The starting design was a 66-residue minibinder whose two helices lay against a YbaK/aminoacyl-tRNA synthetase-associated domain-containing protein from Peptoclostridium sp.

Target sequence, possibly one domain of the protein: MLENSIDAEQFVYEDICHSAEDAAVAAGTTLENIVKNICLVDPEGNLIVAILKGDDKFDLKKITEFLSIKKLKTATPEQILEKTGYICGGVPSFSYPATFIIDSRVMESDCVFTGGGSQFSLVKISPKVLQEANSGKIVDIRK

Starting binder sequence: SPQLRELERLQRAMEELPAENVRLLGENARRPSGEVRRRMDEVYEEQNRVRRVFIRKLREYRRSQQ

This is the structural model for those sequences.
């Protein structure tokens, strides 16, 4: 029997989670255990989601070089809603079509918290299960 | 309005389906099985169907508002 029996679990909170910092407080954890889902769009409107730890910043050039594309822009809240079906701040790391890229540092944690589908919820999930759910490529994309 | 109420209903349905998917993801990670995998596929397809309807109705509503 495995010692860690929690592989994925949803938590719902009374207070809204606007930021990775809010999520860390709500979950009783630190920013390094929070992942954020950075939604990007290419010129053709394809959705790319970069998944990083809450205390890291993404390096756009590393992402564009990995994908062999010339330009990406941060998706607007409207584009996020239209492309994922979820409100900005509540976007999970799975359950919608996108190209997912997972920063290699995310895979170092035993468990992380990601968006749970609303601004009031988080999902605690192992990085292995998260990758299985989204078929993401593991790449060093942080600054 | 009736259109906004339908959009809210669809959005709530989308928010509720991830809880089942998350539970199934956890179970499959501990004890992989064909039945759990099949249920995960069903939940994923339902989320995709609800999302497509929501996005279509959202676009229709926004066009009607100019």
């Amino acid at each position: 029997m495995l010692e860690n029996s929690i592989d994925a679990e949803q938590f719902v909170y009374e207070d809204i989670c606007h930021s990775a910092e809010d999520a860390a407080v709500a979950a009783g954890t630190t920013l390094e255990n929070i992942v954020k889902n950075i939604c990007l769009v290419d010129p053709e409107g394809n959705l790319i989601v970069a998944i990083l730890k809450g205390d890291d910043k993404f390096d756009l050039k590393k992402i564009t070089e990995f994908l062999s594309i010339k330009k990406l822009k941060t998706a607007t809240p409207e584009q996020i809603l239209e492309k994922t079906g979820y409100i900005c701040g509540g976007v999970p790391s799975f359950s919608y079509p996108a190209t997912f890229i997972i920063d290699s540092r995310v895979m170092e944690s035993d468990c992380v918290f990601t968006g749970g589908g609303s601004q009031f919820s988080l999902v605690k999930i192992s990085p292995k299960v998260l990758q299985e759910a989204n078929s993401g490529k593991i790449v060093d994309i942080r600054k | 309005s009736p259109q906004l109420r339908e959009l809210e209903r669809l959005q709530r349905a989308m928010e509720e389906l991830p809880a089942e998917n998350v539970r199934l993801l956890g179970e499959n990670a501990r004890r992989p099985s064909g039945e759990v995998r099949r249920r995960m596929d069903e939940v994923y397809e339902e989320q995709n169907r609800v999302r497509r309807v929501f996005i279509r109705k959202l676009r229709e509503y926004r066009r009607s508002q100019q």

Along the binder's first helix, M14, E15 and P18 met target loops around G85, Y86 and S118, and N21 hydrogen-bonded to target S95. V22 and L25 covered a largely nonpolar patch including target F94, V123, V129 and A133, while A29 and R30 met target D7. The second helix ran from Y44 and Q47, beside target S95, to R62, which formed salt bridges with target E78 and E82.

Every structure and outcome here was computed, with designs judged by a score of the predicted interface and never by experiment. Each variant was compared with the current lead, the best design up to that point, which at first was the starting design.

## Variant 1: E15→Q

Binder E15, in the first helix, rested against target S118. Replacing its carboxylate with an amide left the prediction essentially level. Q15 still touched S118, and it also met G117 and hydrogen-bonded to that residue's backbone. A new hydrogen bond evidently did not guarantee a gain, and the edit was set aside.

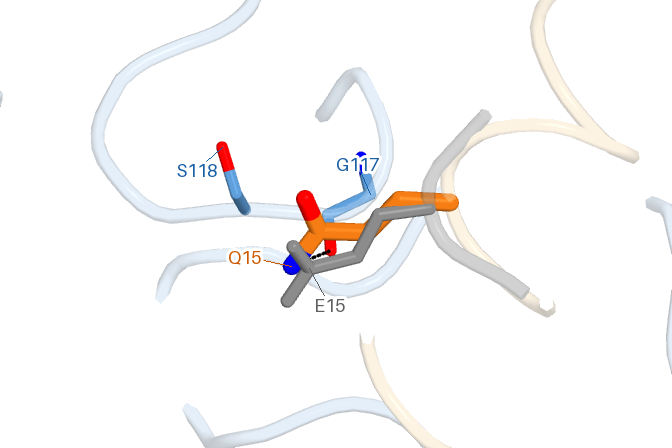
E15→Q beside target G117 and S118, with the old side chain in gray, the new one in orange and target residues in blue. Throughout, dashed lines are the polar contacts of just the one model drawn; the text follows the consensus of the predictions, so the two can differ.

## Variant 2: A29→G

This edit removed the methyl group with which binder A29, in the first helix, touched target D7. The variant came out far behind in the prediction and could not be placed reliably on the target. Glycine both removes contact surface and makes a helix more flexible, and either could have contributed. Alanine stayed.

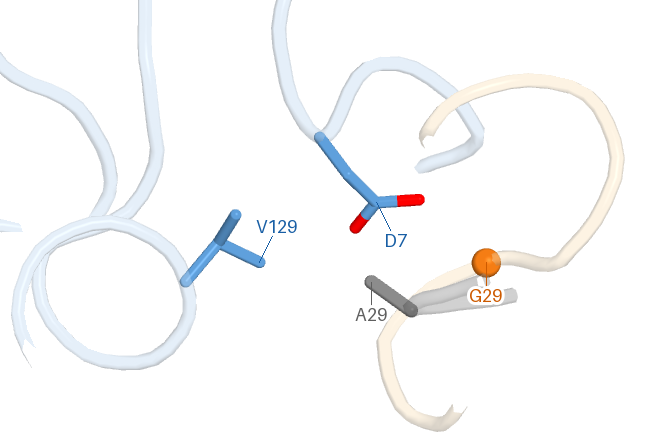
A29→G near target D7 and V129, with the variant laid onto the earlier design's pose.

## Variant 3: M14→Q

Binder M14 lay against the target loop at G85 and Y86. Glutamine, of similar length but with a polar tip, was predicted to strengthen binding, and this variant became the current lead.

Q14 stayed against Y86 and hydrogen-bonded to the backbone of G85, plausibly satisfying a polar group that methionine could only cover. The pose also shifted. Binder Q11 reached target S118, and E15 hydrogen-bonded to S118 and touched S121. Meanwhile, binder N21 lost its bond to S95, and V22 left E9 and V123. The gain may therefore have reflected the new seating as well as the new bond.

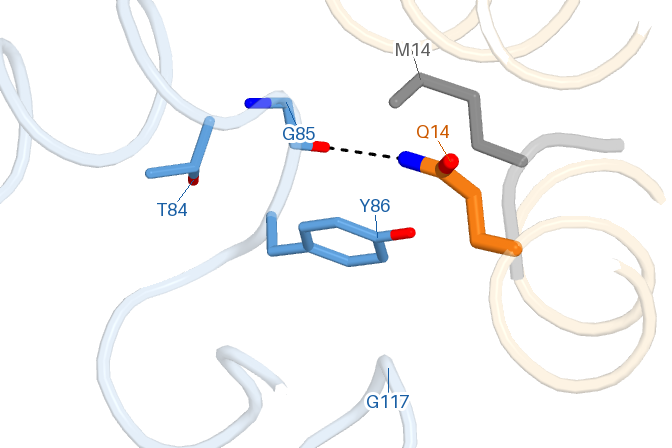
M14→Q among target T84, G85, Y86 and G117.

## Variant 4: F54→N

In the current lead, F54 of the binder's second helix pressed against target L81 and I87. With asparagine there, the design was far inferior by the score, and no dependable bound arrangement emerged. A small amide was probably a poor substitute for a broad aromatic ring against those greasy side chains. F54 was retained.

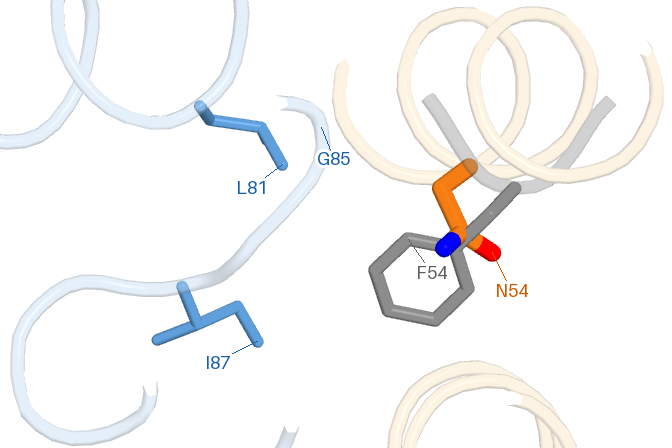
F54→N beside target L81, G85 and I87.

## Variant 5: Q14→I

Isoleucine replaced the binder glutamine that hydrogen-bonded to the target's G85 backbone and leaned on Y86. The edit was predicted to weaken binding and was dropped.

I14 touched both residues and made a backbone hydrogen bond to Y86, but its side chain could not bond to G85. As the pose moved, binder P18 gained target P92 and G116, and N21 gained F94, while Q11 and E15 lost their recent links around S118 and S121. The added packing apparently did not repay the lost polar contacts.

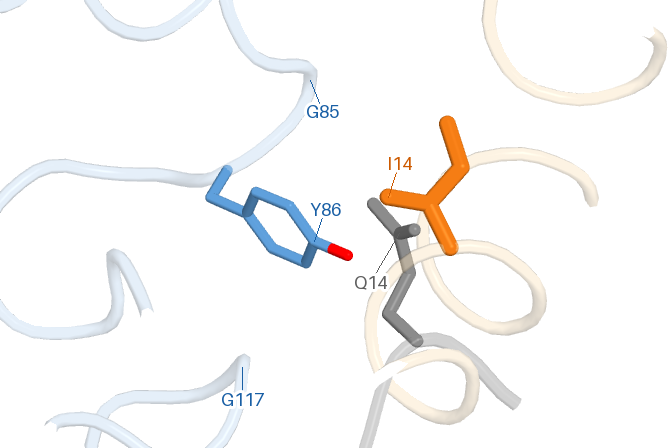
Q14→I with target G85, Y86 and G117.

## Variant 6: Q14→V

Binder Q14, with its bond to target G85 and contact with Y86, was next exchanged for the smaller valine. This variant came out behind in the prediction, so glutamine stayed. V14 touched G85 and Y86 without hydrogen bonding, and the surrounding contacts changed just as they had with isoleucine. Methionine, isoleucine and valine had now all trailed glutamine, suggesting that this loop preferred a polar partner.

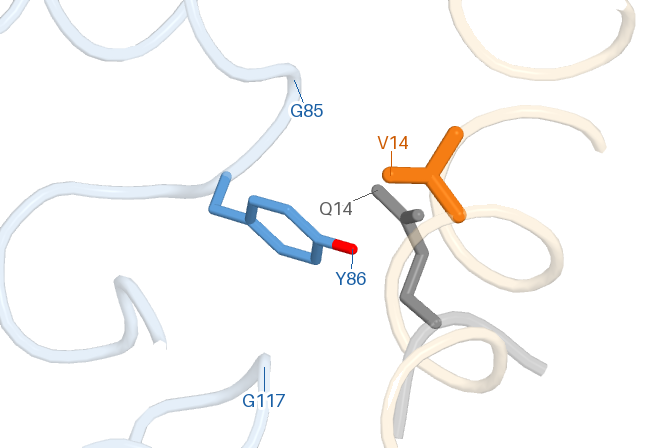
Q14→V with target G85, Y86 and G117.

## Variant 7: P18→L

Binder P18 sat within the first helix and, in the current lead, touched target F94 and S95. The leucine variant was far superior by the score and took over as the current lead, carrying Q14 with it.

L18 nestled against target P92, F94 and G116. Leucine likely filled this nonpolar site better, and it also restored the backbone NH that proline cannot offer to a helix. The two effects could not be separated. The pose shifted again: binder N21 regained its bond to S95, V22 returned to E9, and Q14 settled against G85 while leaving Y86. The contact of Q11 and the hydrogen bond of E15 with S118 were lost.

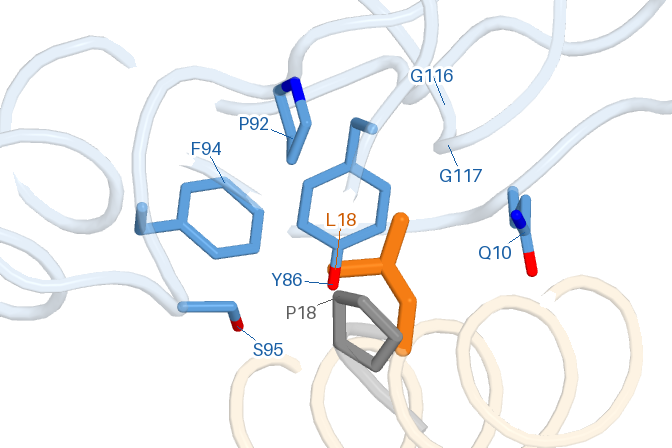
P18→L amid target Q10, Y86, P92, F94, S95, G116 and G117.

## Variant 8: N21→Q

Binder N21 hydrogen-bonded to target S95, and this edit lengthened it by a methylene group. The prediction hardly moved. Q21 preserved the bond and also touched F94, so either amide seemed able to serve the serine. The current lead kept asparagine.

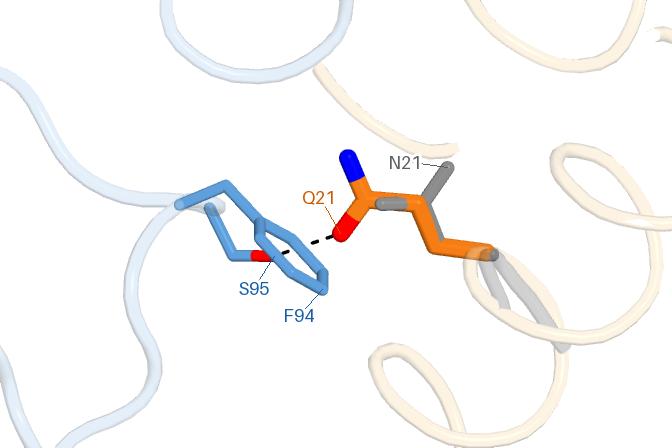
N21→Q next to target F94 and S95.

## Variant 9: E15→Q

The glutamine edit was repeated with Q14 and L18 present, where binder E15 again rested on target S118. By the score, the variant and the current lead were about even. Q15 traded that contact for a hydrogen bond to the G117 backbone. The negative charge appeared dispensable in both backgrounds, but removing it brought no advantage, and E15 remained.

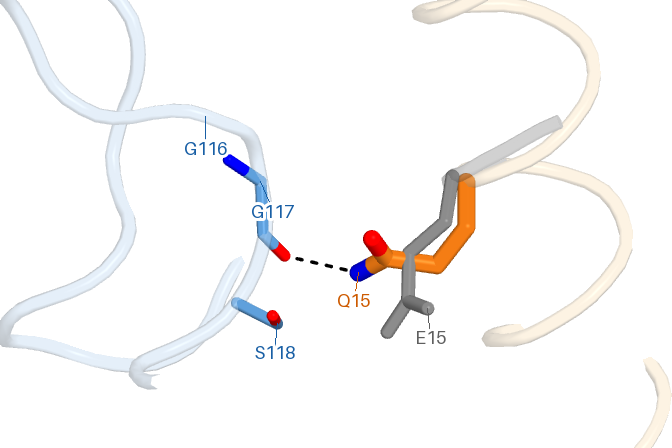
E15→Q near target G116, G117 and S118.

## Variant 10: A19→S

Binder A19 only grazed Q10, on a target strand. Adding a hydroxyl left predicted binding about the same, and the edit was not adopted. S19 did hydrogen-bond to Q10, but at the rim of an interface such a bond may do little more than replace one made with water.

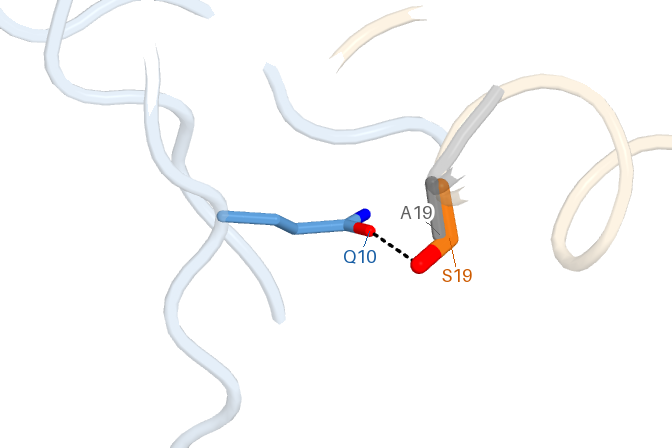
A19→S facing target Q10.

## Variant 11: A13→I

Binder A13, in the first helix, had no persistent contact with the target. The isoleucine variant came out neither ahead nor behind in the prediction. I13 also failed to engage the target, so its extra nonpolar surface presumably had nothing there to bury against. Alanine was kept.

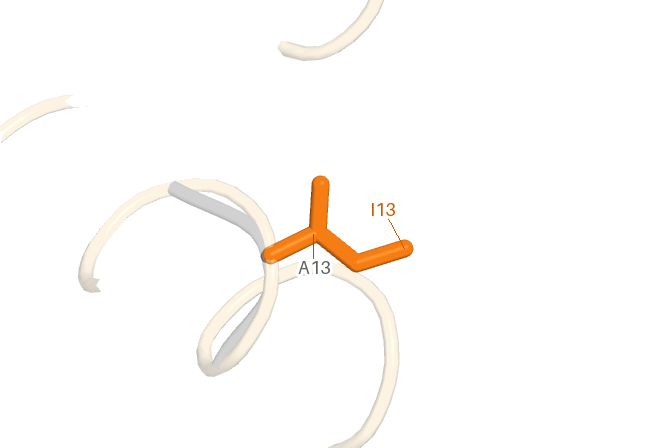
A13→I, with no target residue close enough to be drawn.

## Variant 12: A29→G

Binder A29 still touched target D7 when glycine was tried in the current lead. The variant was inferior by the score and was discarded, though the drop was less severe than before. G29 made no lasting target contact. The improved interface elsewhere may have cushioned the loss, yet both backgrounds favored alanine, whether for its contact or its support of the helix.

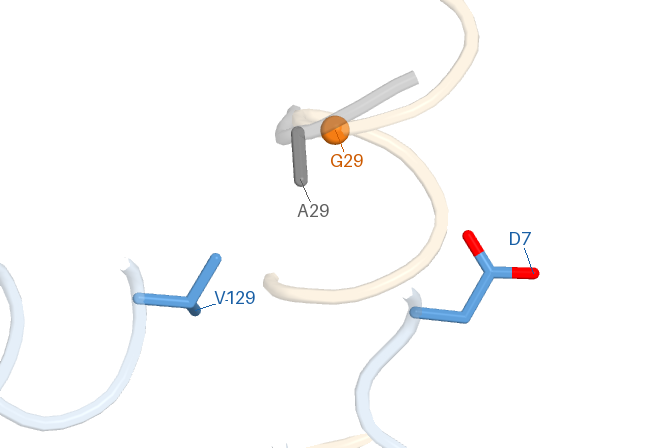
A29→G near target D7 and V129.

## Variant 13: R51→E

From the binder's second helix, R51 stretched across target T84, Y96 and P97. Substituting glutamate, shorter and oppositely charged, was predicted to weaken binding greatly, and arginine stayed.

E51 touched only G85. The disturbance spread to both helices, as binder Q14 lost its packing against G85, Q47 its hydrogen bond to S95, and L58 its contact with L81. R51 had shown no salt bridge, so lost reach was a plausible cause, although this edit changed length and charge together.

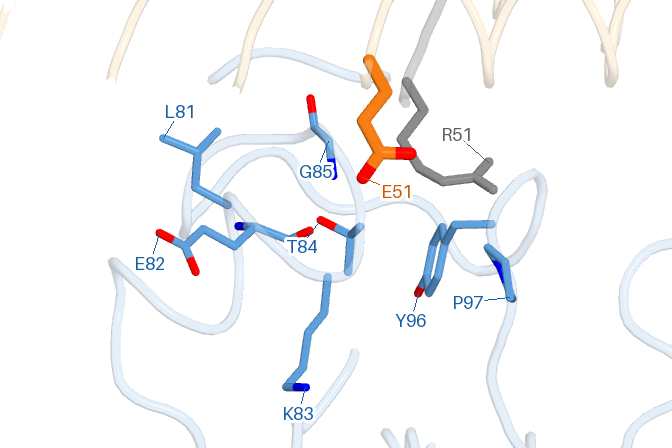
R51→E among target L81, E82, K83, T84, G85, Y96 and P97.

## Variant 14: Q14→H

Binder Q14, lying against target G85 and bonded to its backbone, was changed to histidine. The two designs were comparable in the prediction, and glutamine remained.

H14 kept the G85 bond and also touched Y86. Binder L18 gained Y86, Q47 moved its hydrogen bond from S95 to Y86, and R51 bonded to the S95 backbone. That a differently shaped side chain could stand in for glutamine supported the inference that bonding to G85 was what this position needed.

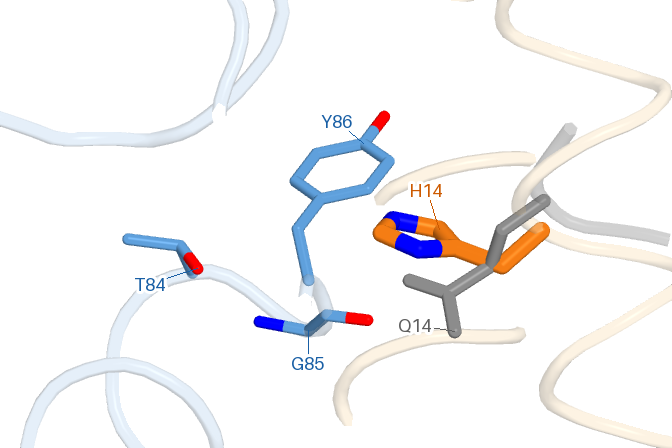
Q14→H beside target T84, G85 and Y86.

## Variant 15: R51→V

This edit put a short, uncharged valine in place of binder R51, which spanned target T84, Y96 and P97. The variant fell far behind in the prediction and was not carried forward. V51 merely brushed G85. Since valine introduced no negative charge, repulsion alone could not explain both losses at this position. Both replacements lacked arginine's long reach, although its positive charge may also have mattered.

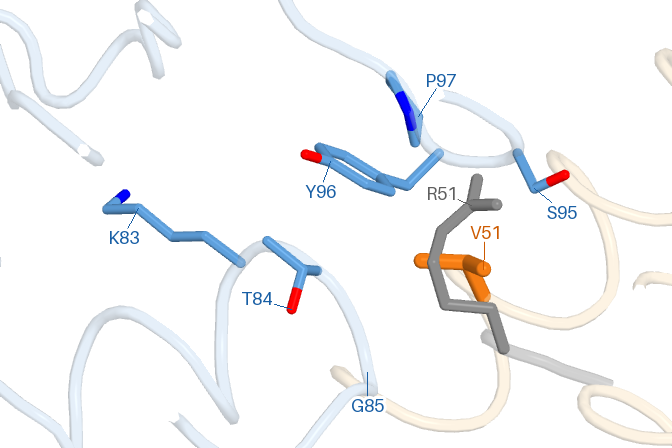
R51→V near target K83, T84, G85, S95, Y96 and P97.

## Variant 16: G26→S

Binder G26, in the first helix, made only glancing contact with target A8. Serine produced no clear change in predicted binding. S26 sat against A8, and binder Q47 gained packing with S95. There seemed to be room for a small side chain but little reward for it, so the current lead stood.

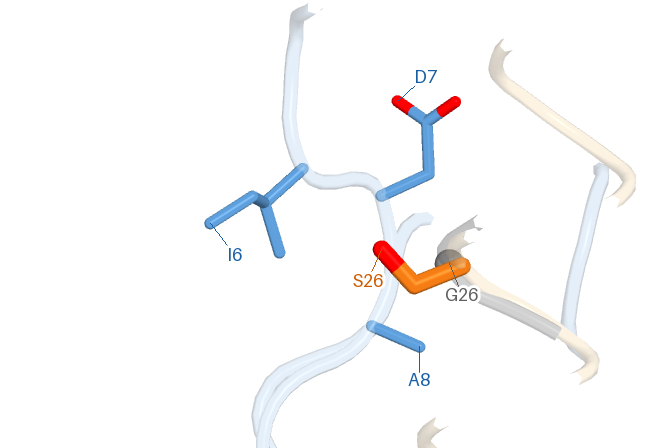
G26→S alongside target I6, D7 and A8.

## The final design and what the target favored

The best design overall was variant 7, which combined M14→Q and P18→L and came out far ahead of the start, with a confidently predicted interface.

Final binder sequence: SPQLRELERLQRAQEELLAENVRLLGENARRPSGEVRRRMDEVYEEQNRVRRVFIRKLREYRRSQQ

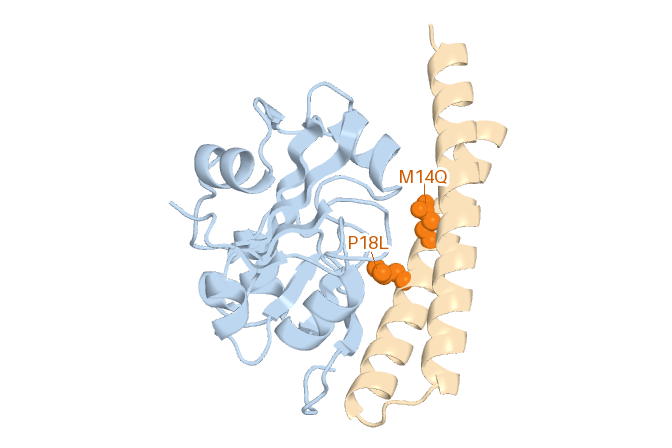
The whole final complex, with the target in pale blue, the binder in pale orange and the side chains that differ from the start as orange spheres.

On the binder's first helix, the predictions favored leucine over proline at position 18, against target P92, F94 and G116. Position 14 did best with a side chain able to hydrogen-bond to the target's G85 backbone, either glutamine or histidine. On the second helix, they favored the long arginine at 51, across target T84, Y96 and P97, and the large nonpolar phenylalanine at 54, against L81.

Binder V22 and L25 also covered the patch around target F94, while R37 and R62 formed salt bridges with target E132 and E82. These residues were never edited, so their importance remained untested. The edits tried at binder positions 13, 15, 19, 21 and 26 were tolerated without benefit, even when they added a hydrogen bond.

The choices to avoid, according to the predictions, were nonpolar side chains at 14, proline at 18, glycine at 29, shorter residues such as glutamate or valine at 51, and a small polar residue such as asparagine at 54.